# Substitutions in a nanobody designed against an ArsR family regulator

The target is an ArsR family transcriptional regulator from Desulfovibrio, or possibly one domain of it: MSFQTVLAEDRRLCILRLLSGSPGREANHYVLKTALQSLGHAVSHDVVKGDLAWLDAQGLVATSDKSDVTVATLRAYGQDVADGVASVPGVKRPMPGE

The starting binder is a nanobody (VHH) of 121 residues: QVQLVESGGGLVQAGGSLRLSCAASGFDFGNNLMRWYRQAPGKEREWVAAIRLSGGRTYYADSVKGRFTISRDNAKNTVYLQMNSLKPEDTAVYYCNVRIKLSIFRYINYWGQGTQVTVSA

Co-folded model of the target and the binder:
């Protein structure tokens, strides 16, 4: 597994967990970018939007676009993956105690 | 202060049953997920089962599906793991776990001390 793949899988788990902890289980991509930077994932807006589109395609989040702002809402399946009780290839599986 | 106390472990022959209990205190059960993990000697700790305290939805690792049942008693703040059709590979220390959100970016995991389950051939 490449280092880039490891980083992308961890970043996607971080996104699911940030949404899980957010009011209404949702956040826009600007908030997510800022929060990801504080978690060690300094990536562009386009990378965040790309992750959100990918997570939507897997049924983990729902996305909505208005005026170039993407809002993501965590789906029930996404909550299960964030909690480690389901898994999807491309999202890091949480270790015990994470 | 959060406290988790497991009990109900012991020695049992293959094919037998045990019921583990996890008595919990010091936190709001609310929307938390209570989990069972196990760790065999020389192996990494692995997830076994989970229950959402809100709504009661249950989840199982493939290796235990159909044999183990997780449940809860809200009045007693206790989570149970009913283990049936036990096999020698189920031998492990079983741990109860809860992951509690402190803030939007901060979580703490709490673990019990564990209870030993030994399944003899």
């Amino acid at each position: 597994m490449s280092f880039q793949t490891v980083l992308a899988e961890d970043r996607r788990l971080c996104i699911l967990r940030l949404l899980s902890g957010s009011p209404g289980r949702e956040a826009n991509h600007y908030v997510l970018k800022t929060a990801l930077q504080s978690l060690g994932h300094a990536v562009s807006h386009d990378v965040v939007k790309g992750d959100l589109a990918w997570l939507d395609a897997q049924g983990l989040v729902a996305t909505s676009d208005k005026s170039d702002v993407t809002v993501a809402t965590l789906r029930a399946y996404g909550q299960d993956v964030a909690d480690g009780v389901a898994s999807v290839p491309g999202v890091k599986r949480p270790m015990p105690g994470e | 202060q959060v406290q988790l106390v497991e009990s109900g472990g012991g020695l049992v022959q293959a094919g037998g049953s045990l019921r583990l209990s996890c008595a919990a205190s010091g936190f709001d059960f609310g929307n938390n997920l209570m989990r069972w993990y196990r760790q065999a000697p020389g192996k990494e700790r692995e997830w076994v089962a989970a229950i959402r305290l809100s709504g009661g939805r249950t989840y199982y690792a493939d290796s235990v599906k159909g044999r183990f049942t997780i449940s809860r008693d809200n009045a007693k703040n206790t989570v149970y793991l009913q283990m049936n059709s036990l096999k020698p590979e189920d031998t492990a220390v079983y741990y109860c776990n809860v992951r509690i959100k402190l803030s939007i970016f901060r979580y703490i995991n709490y673990w019990g001390q564990g209870t030993q389950v030994t399944v003899s051939a």

Residues are numbered sequentially along each chain, without an antibody numbering scheme. All structures and outcomes here come from a structural model, so they are plausible predictions that no experiment has checked.

The site has three parts. In the starting design, the binder's CDR1 and CDR2 loops face the target's acidic helix residues D80 and D83 and the nearby V85. CDR3 reaches the target's helices and loop around L18, G21 and A35. The target's C-terminal tail, P96 to E98, lies along the binder's framework and the base of CDR3.

Each variant is made from the best design so far and compared with it.

## F105→W

Replacing the binder's F105 in CDR3 with tryptophan gives a predicted gain. Phenylalanine rests against the target's L18 and A35. Tryptophan keeps these contacts, extends to G21 and V31, and hydrogen-bonds to S22 and the backbone of L18. The binder's I104 also picks up the target's P23.

The indole ring offers more nonpolar surface along with an NH donor, which probably suits a hydrophobic patch edged with polar groups. This variant becomes the best design so far.

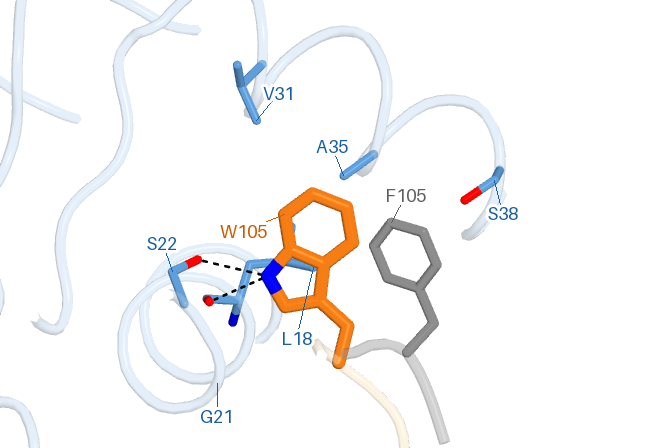
F105→W near the target's L18, G21, S22, V31 and A35, with the old side chain in gray, the new one in orange and target residues in blue. Only one of the repeated predictions is pictured each time, with dashes for its possible hydrogen bonds; some don't hold up in repeat predictions, and the text doesn't count them.

## Y59→Q

In CDR2, Y59→Q is predicted to be very harmful. The binder's tyrosine hydrogen-bonds to the target's D80 and lies against D80 and V85. With glutamine, the model cannot place the binder reliably. Glutamine can also donate hydrogen bonds, so the likely shortfall is the rigid ring, which covers V85 while holding a hydroxyl out to D80. Tyrosine stays.

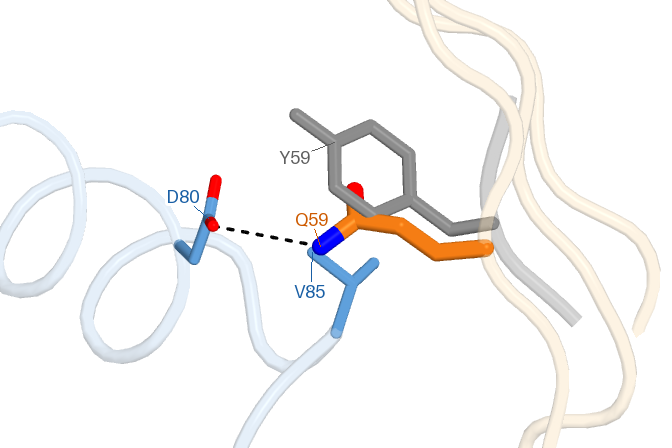
Y59→Q beside the target's D80 and V85.

## R35→H

Histidine in place of the binder's R35, in CDR1, brings a large predicted loss. Arginine forms a salt bridge with the target's D83 and a hydrogen bond to its backbone. The variant has no dependable bound structure to inspect. Histidine is shorter and mostly uncharged at neutral pH, so it probably cannot reproduce arginine's hold on D83, and it is not kept.

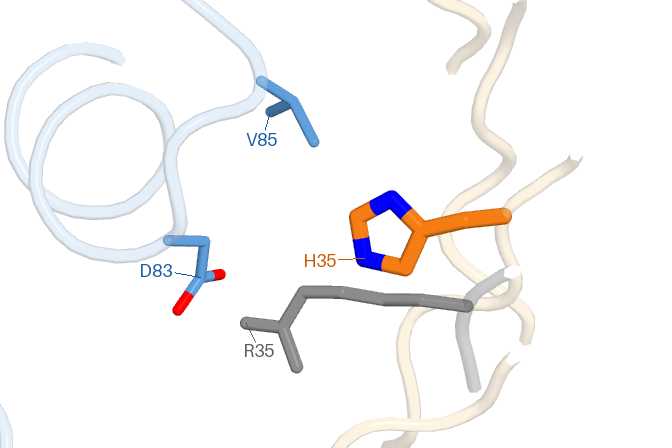
R35→H with the target's D83 and V85.

## R52→N

The CDR2 substitution R52→N is predicted to be strongly harmful. The binder's arginine makes salt bridges with the target's D80 and D83, whereas asparagine leaves the binding position uncertain. Neighbouring carboxylates favor a positive partner, and a short, neutral amide likely lacks the charge, the reach or both. The variant is dropped.

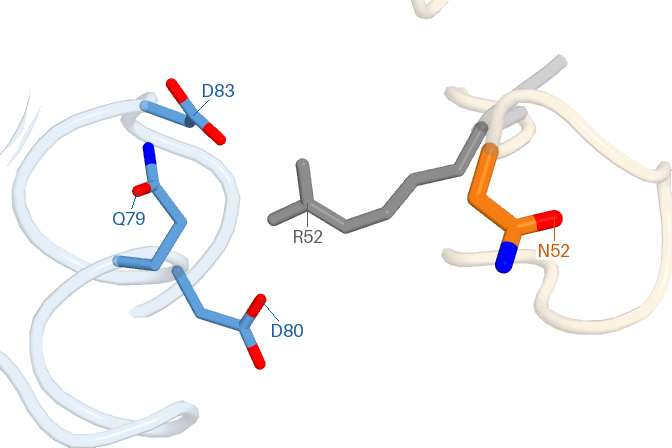
R52→N, superimposed on the earlier design's pose, near the target's Q79, D80 and D83.

## N109→Y

A predicted loss follows when the binder's N109 in CDR3 becomes tyrosine. Asparagine touches the target's G97 and hydrogen-bonds to its backbone. Tyrosine still touches G97 but makes no such bond. Elsewhere, the binder's W111 loses G97, and its R99 gains a salt bridge with the target's D83.

Glycine leaves its backbone exposed, and a compact polar side chain probably engages it better than a bulky ring. N109 stays for this reason alone: the variant fares worse overall, despite its new salt bridge.

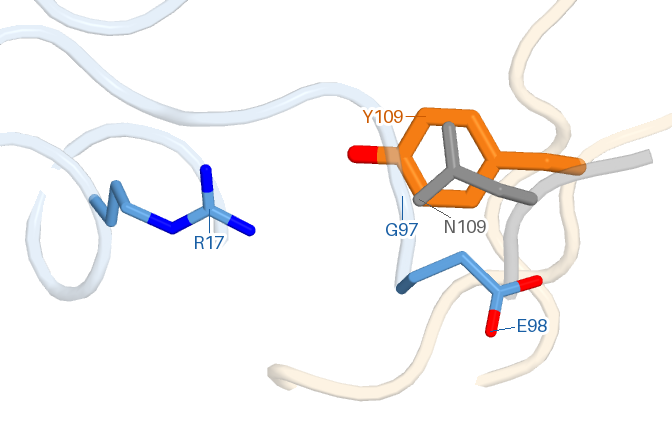
N109→Y among the target's R17, G97 and E98.

## Y107→G

Removing the side chain of the binder's Y107 in CDR3 is predicted to be harmful. In the best design so far, this tyrosine sits against the target's G21 and hydrogen-bonds to its backbone. Glycine makes no lasting contact, and its neighbours shift: the binder's K101 leaves G21 to bond with the backbone of the target's S20, while I104 moves from P23 to G21.

Losing the ring and making the loop more flexible may both contribute. The substitution is discarded.

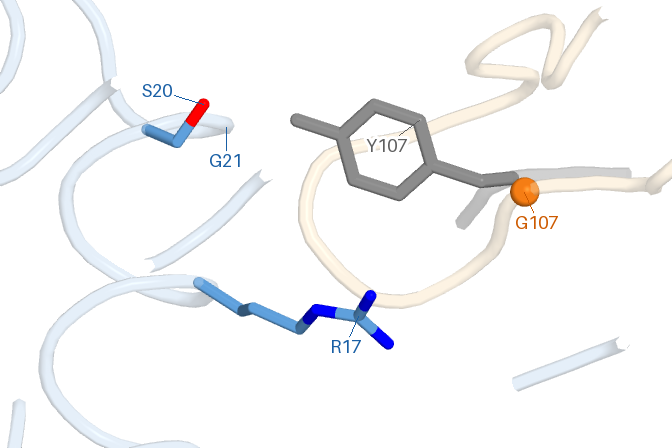
Y107→G near the target's R17, S20 and G21.

## R52→Q

With glutamine at the binder's position 52, the predicted loss is large. In place of a complex with arginine bridging the target's D80 and D83, the model gives no trustworthy arrangement. Glutamine is longer than asparagine, yet the extra length does not help. This points toward the missing positive charge, although both amides are also shorter than arginine. R52 is retained.

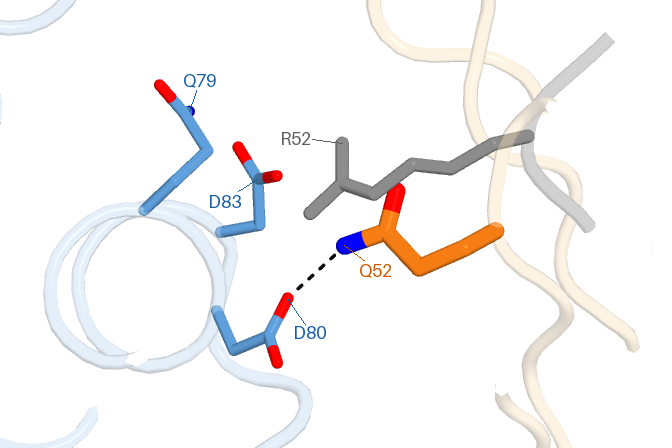
R52→Q facing the target's Q79, D80 and D83.

## Y107→W

Tryptophan at the binder's position 107 is predicted to be helpful. It gives up tyrosine's hydrogen bond to the target's G21 but spreads over both S20 and G21. The binder's W105 gains a backbone-to-backbone hydrogen bond with G21, while W111 loses contact with the target's G97.

Together with the glycine variant, this suggests that broad, flat coverage of these small target residues matters more than tyrosine's hydrogen bond. The best design so far now carries W105 and W107.

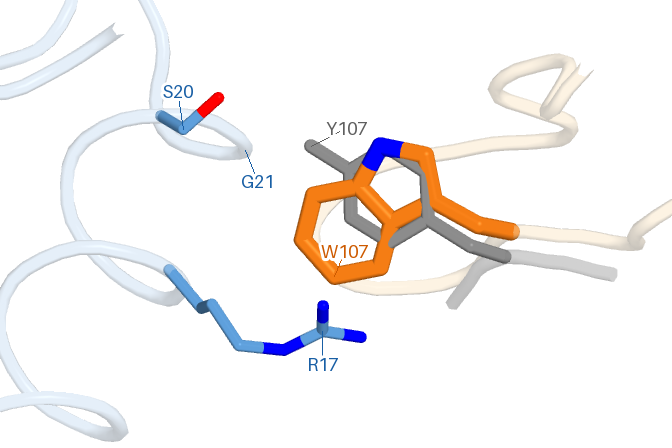
Y107→W alongside the target's R17, S20 and G21.

## N31→G

In CDR1, N31→G is predicted to be harmless, with no real benefit. Neither the binder's asparagine nor the glycine has a consistent contact with the target, so the side chain appears to add little to the interface. The best design so far keeps N31.

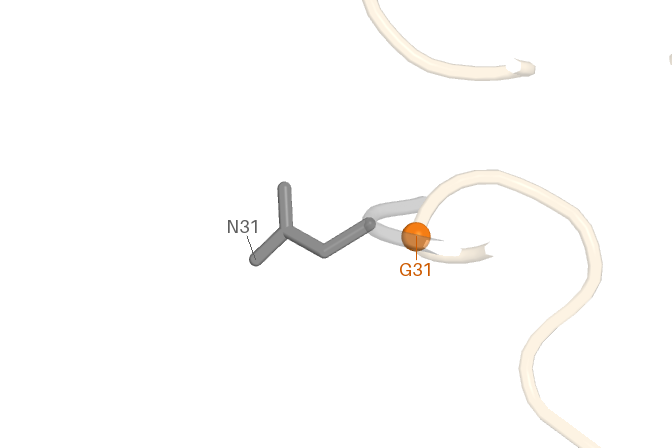
N31→G, with no target residue close enough to draw.

## S103→A

The prediction is essentially unchanged by S103→A. Although this binder residue belongs to CDR3, neither serine nor alanine stays in touch with the target. The hydroxyl therefore seems dispensable, but removing it earns nothing, and serine remains.

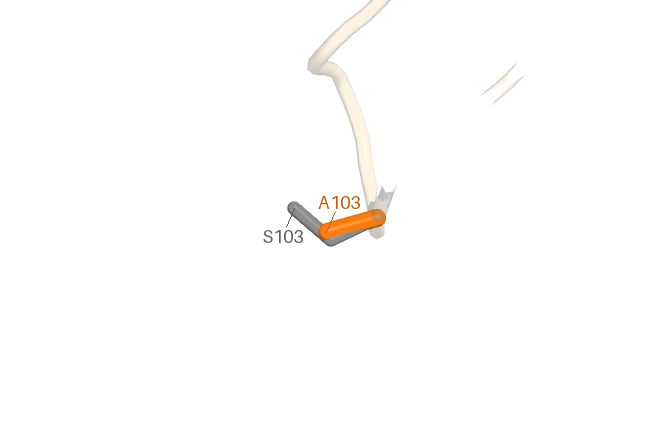
S103→A, with no target residue within drawing range.

## R99→Y

Exchanging the binder's R99 in CDR3 for tyrosine produces a large predicted loss. In the best design so far, arginine forms a salt bridge with the target's D83 and a hydrogen bond to the backbone of E98, while sitting near the target's positively charged R17. With tyrosine, no reliable complex emerges.

Removing a like charge might look attractive, but arginine's link between the acidic helix and the tail probably outweighs any repulsion. The variant is set aside.

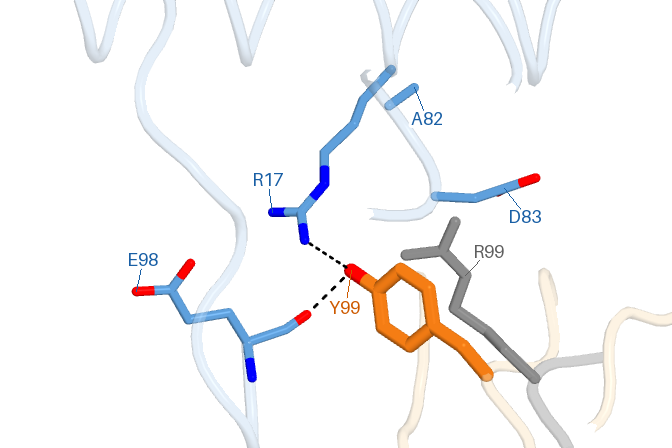
R99→Y amid the target's R17, A82, D83 and E98.

## Y59→T

Threonine at the binder's position 59 is predicted to be very harmful. It hydrogen-bonds to the backbone of the target's V85, but tyrosine's bond to D80 and its snug fit against D80 and V85 are gone. The binder's A50 now touches V85, and its R35 loses the salt bridge with the target's D83.

A hydroxyl on a short side chain seems a poor replacement. As with glutamine, the ring's shape and reach are probably what is missing, so Y59 stays.

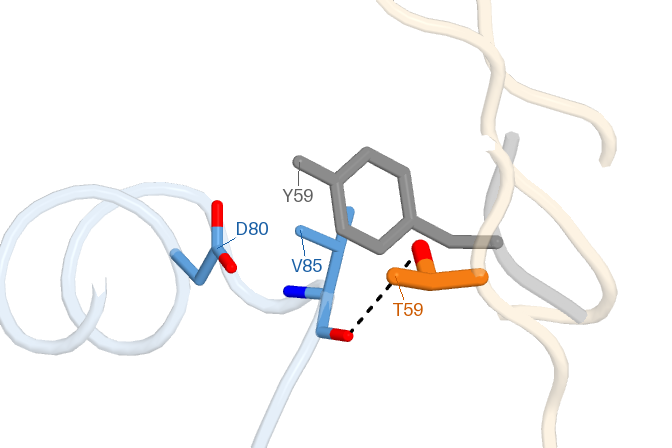
Y59→T next to the target's D80 and V85.

## L53→P

The binder's L53→P, in CDR2, is predicted to be neutral. Neither residue makes a persistent contact with the target. Proline restricts the backbone, but the loop appears to tolerate this even next to R52. With no advantage, the substitution is not carried forward.

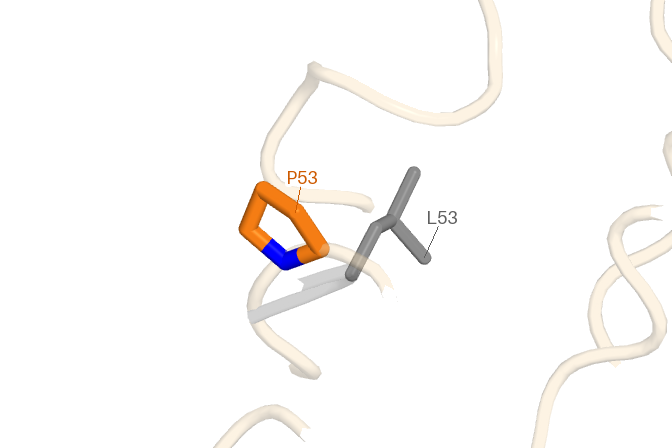
L53→P, where no target residue is near enough to show.

## R35→V

A large predicted loss accompanies R35→V in the binder. Arginine engages both the carboxylate and the backbone of the target's D83, while valine has no stable target contact. Farther away, the binder's W105 loses its backbone hydrogen bond to the target's G21. A short, nonpolar side chain has nothing to offer an aspartate, which likely explains the result. Arginine is kept.

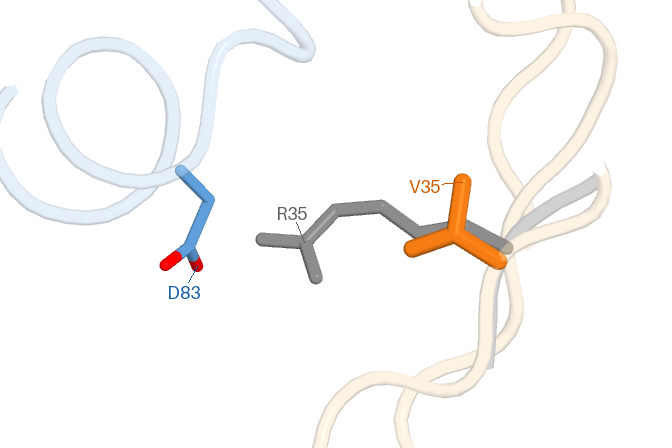
R35→V opposite the target's D83.

## L33→E

Putting glutamate at the binder's L33 in CDR1 is predicted to be severely harmful. Leucine lies against the target's D83, and after the substitution the model cannot settle on how the binder docks. Glutamate would bring a negative charge up to an aspartate and might also compete for the binder's nearby arginines. Lost nonpolar contact could contribute too. The design keeps leucine.

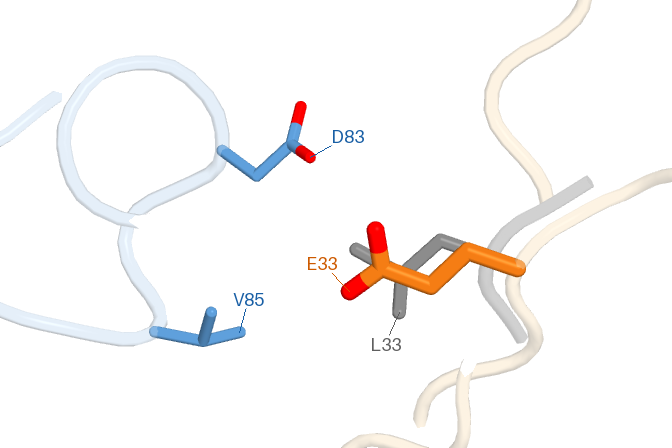
L33→E, overlaid on the earlier design's pose, with the target's D83 and V85.

## R35→S

Serine at the binder's position 35 also gives a large predicted loss. Arginine's bonds to the target's D83 disappear, serine finds no lasting partner, and the binder's W111 loses the target's P96. Aromatic histidine, nonpolar valine and polar serine all fare badly here, suggesting a need for a long, positively charged hydrogen-bond donor. R35 remains.

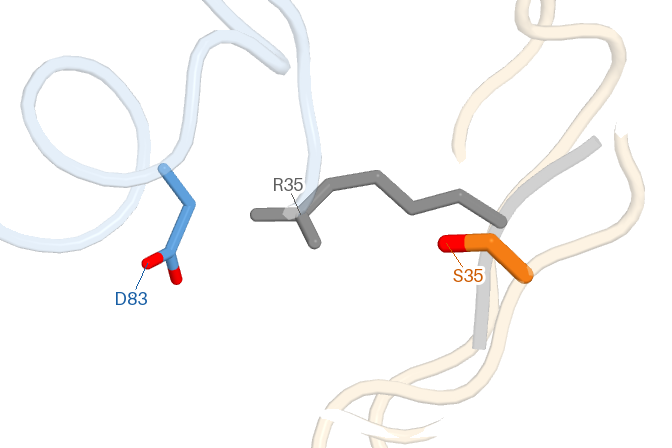
R35→S near the target's D83.

## R99→G

The binder's R99→G is predicted to be highly harmful. Glycine has no side chain to replace arginine's links to the target's D83 and E98, and the modelled binding position becomes unreliable. Since a bulky ring and no side chain at all both fare badly, the common cause is probably the loss of arginine's own interactions. The variant is rejected.

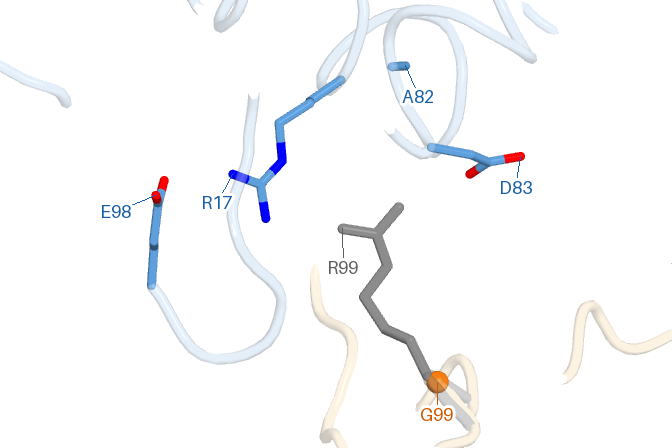
R99→G with the target's R17, A82, D83 and E98.

## N109→S

Shortening the binder's N109 to serine yields a predicted gain. Like asparagine, serine touches the target's G97 and hydrogen-bonds to its backbone. The differences appear at the binder's R35, which gives up its salt bridge with the target's D83, keeps its bond to that residue's backbone, and now contacts G97 and bonds to the backbones of G97 and E98.

The smaller side chain may let the tail settle closer to R35, which would also fit the loss with bulky tyrosine. Evidently R35 can be useful without that salt bridge. Serine is carried forward.

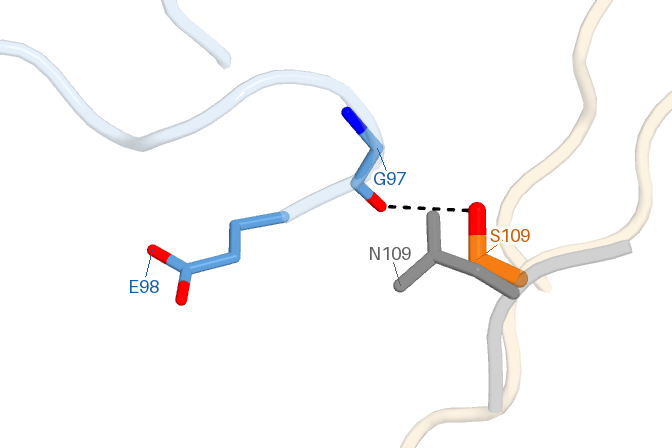
N109→S beside the target's G97 and E98.

## The resulting design

The best design overall combines F105→W/Y107→W/N109→S. It shows a large predicted gain over the start, and its interface is modelled with confidence.

Its sequence is: QVQLVESGGGLVQAGGSLRLSCAASGFDFGNNLMRWYRQAPGKEREWVAAIRLSGGRTYYADSVKGRFTISRDNAKNTVYLQMNSLKPEDTAVYYCNVRIKLSIWRWISYWGQGTQVTVSA

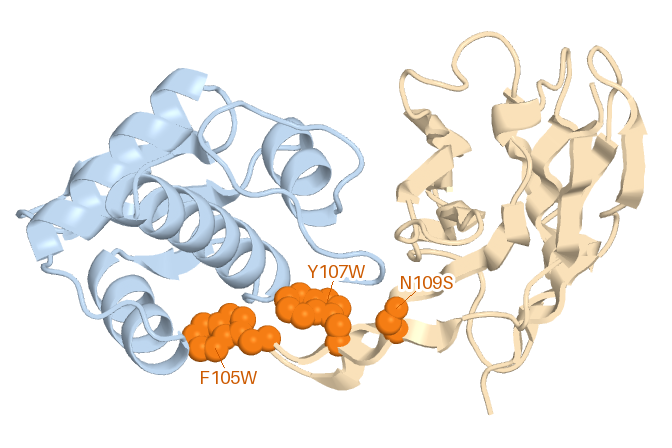
The whole final complex, with the target in pale blue, the binder in pale orange and the side chains that differ from the start as orange spheres.

## What this target wants from a binder

Around the target's D80 and D83, the predictions favor arginines at binder positions 35, 52 and 99. R52 pairs with the aspartates, while R35 and R99 connect D83 to the tail. They also favor tyrosine at 59, spanning the target's D80 and V85, and leucine over glutamate at 33.

Around the target's L18 to S22, V31 and A35, they favor broad aromatic side chains, with tryptophan at both 105 and 107. Against the target's G97, they favor a small polar residue at 109, with serine the best of those tried.

The binder's Y37, R45, W47, R57, K101, I104 and W111 also contact the target, but their importance is untested. The substitutions tried at 31, 53 and 103 make little difference.

The predictions argue against replacing the arginines at 35, 52 or 99 with neutral residues, placing an acid beside the target's D83, removing the rings at 59 or 107, and adding bulk at 109.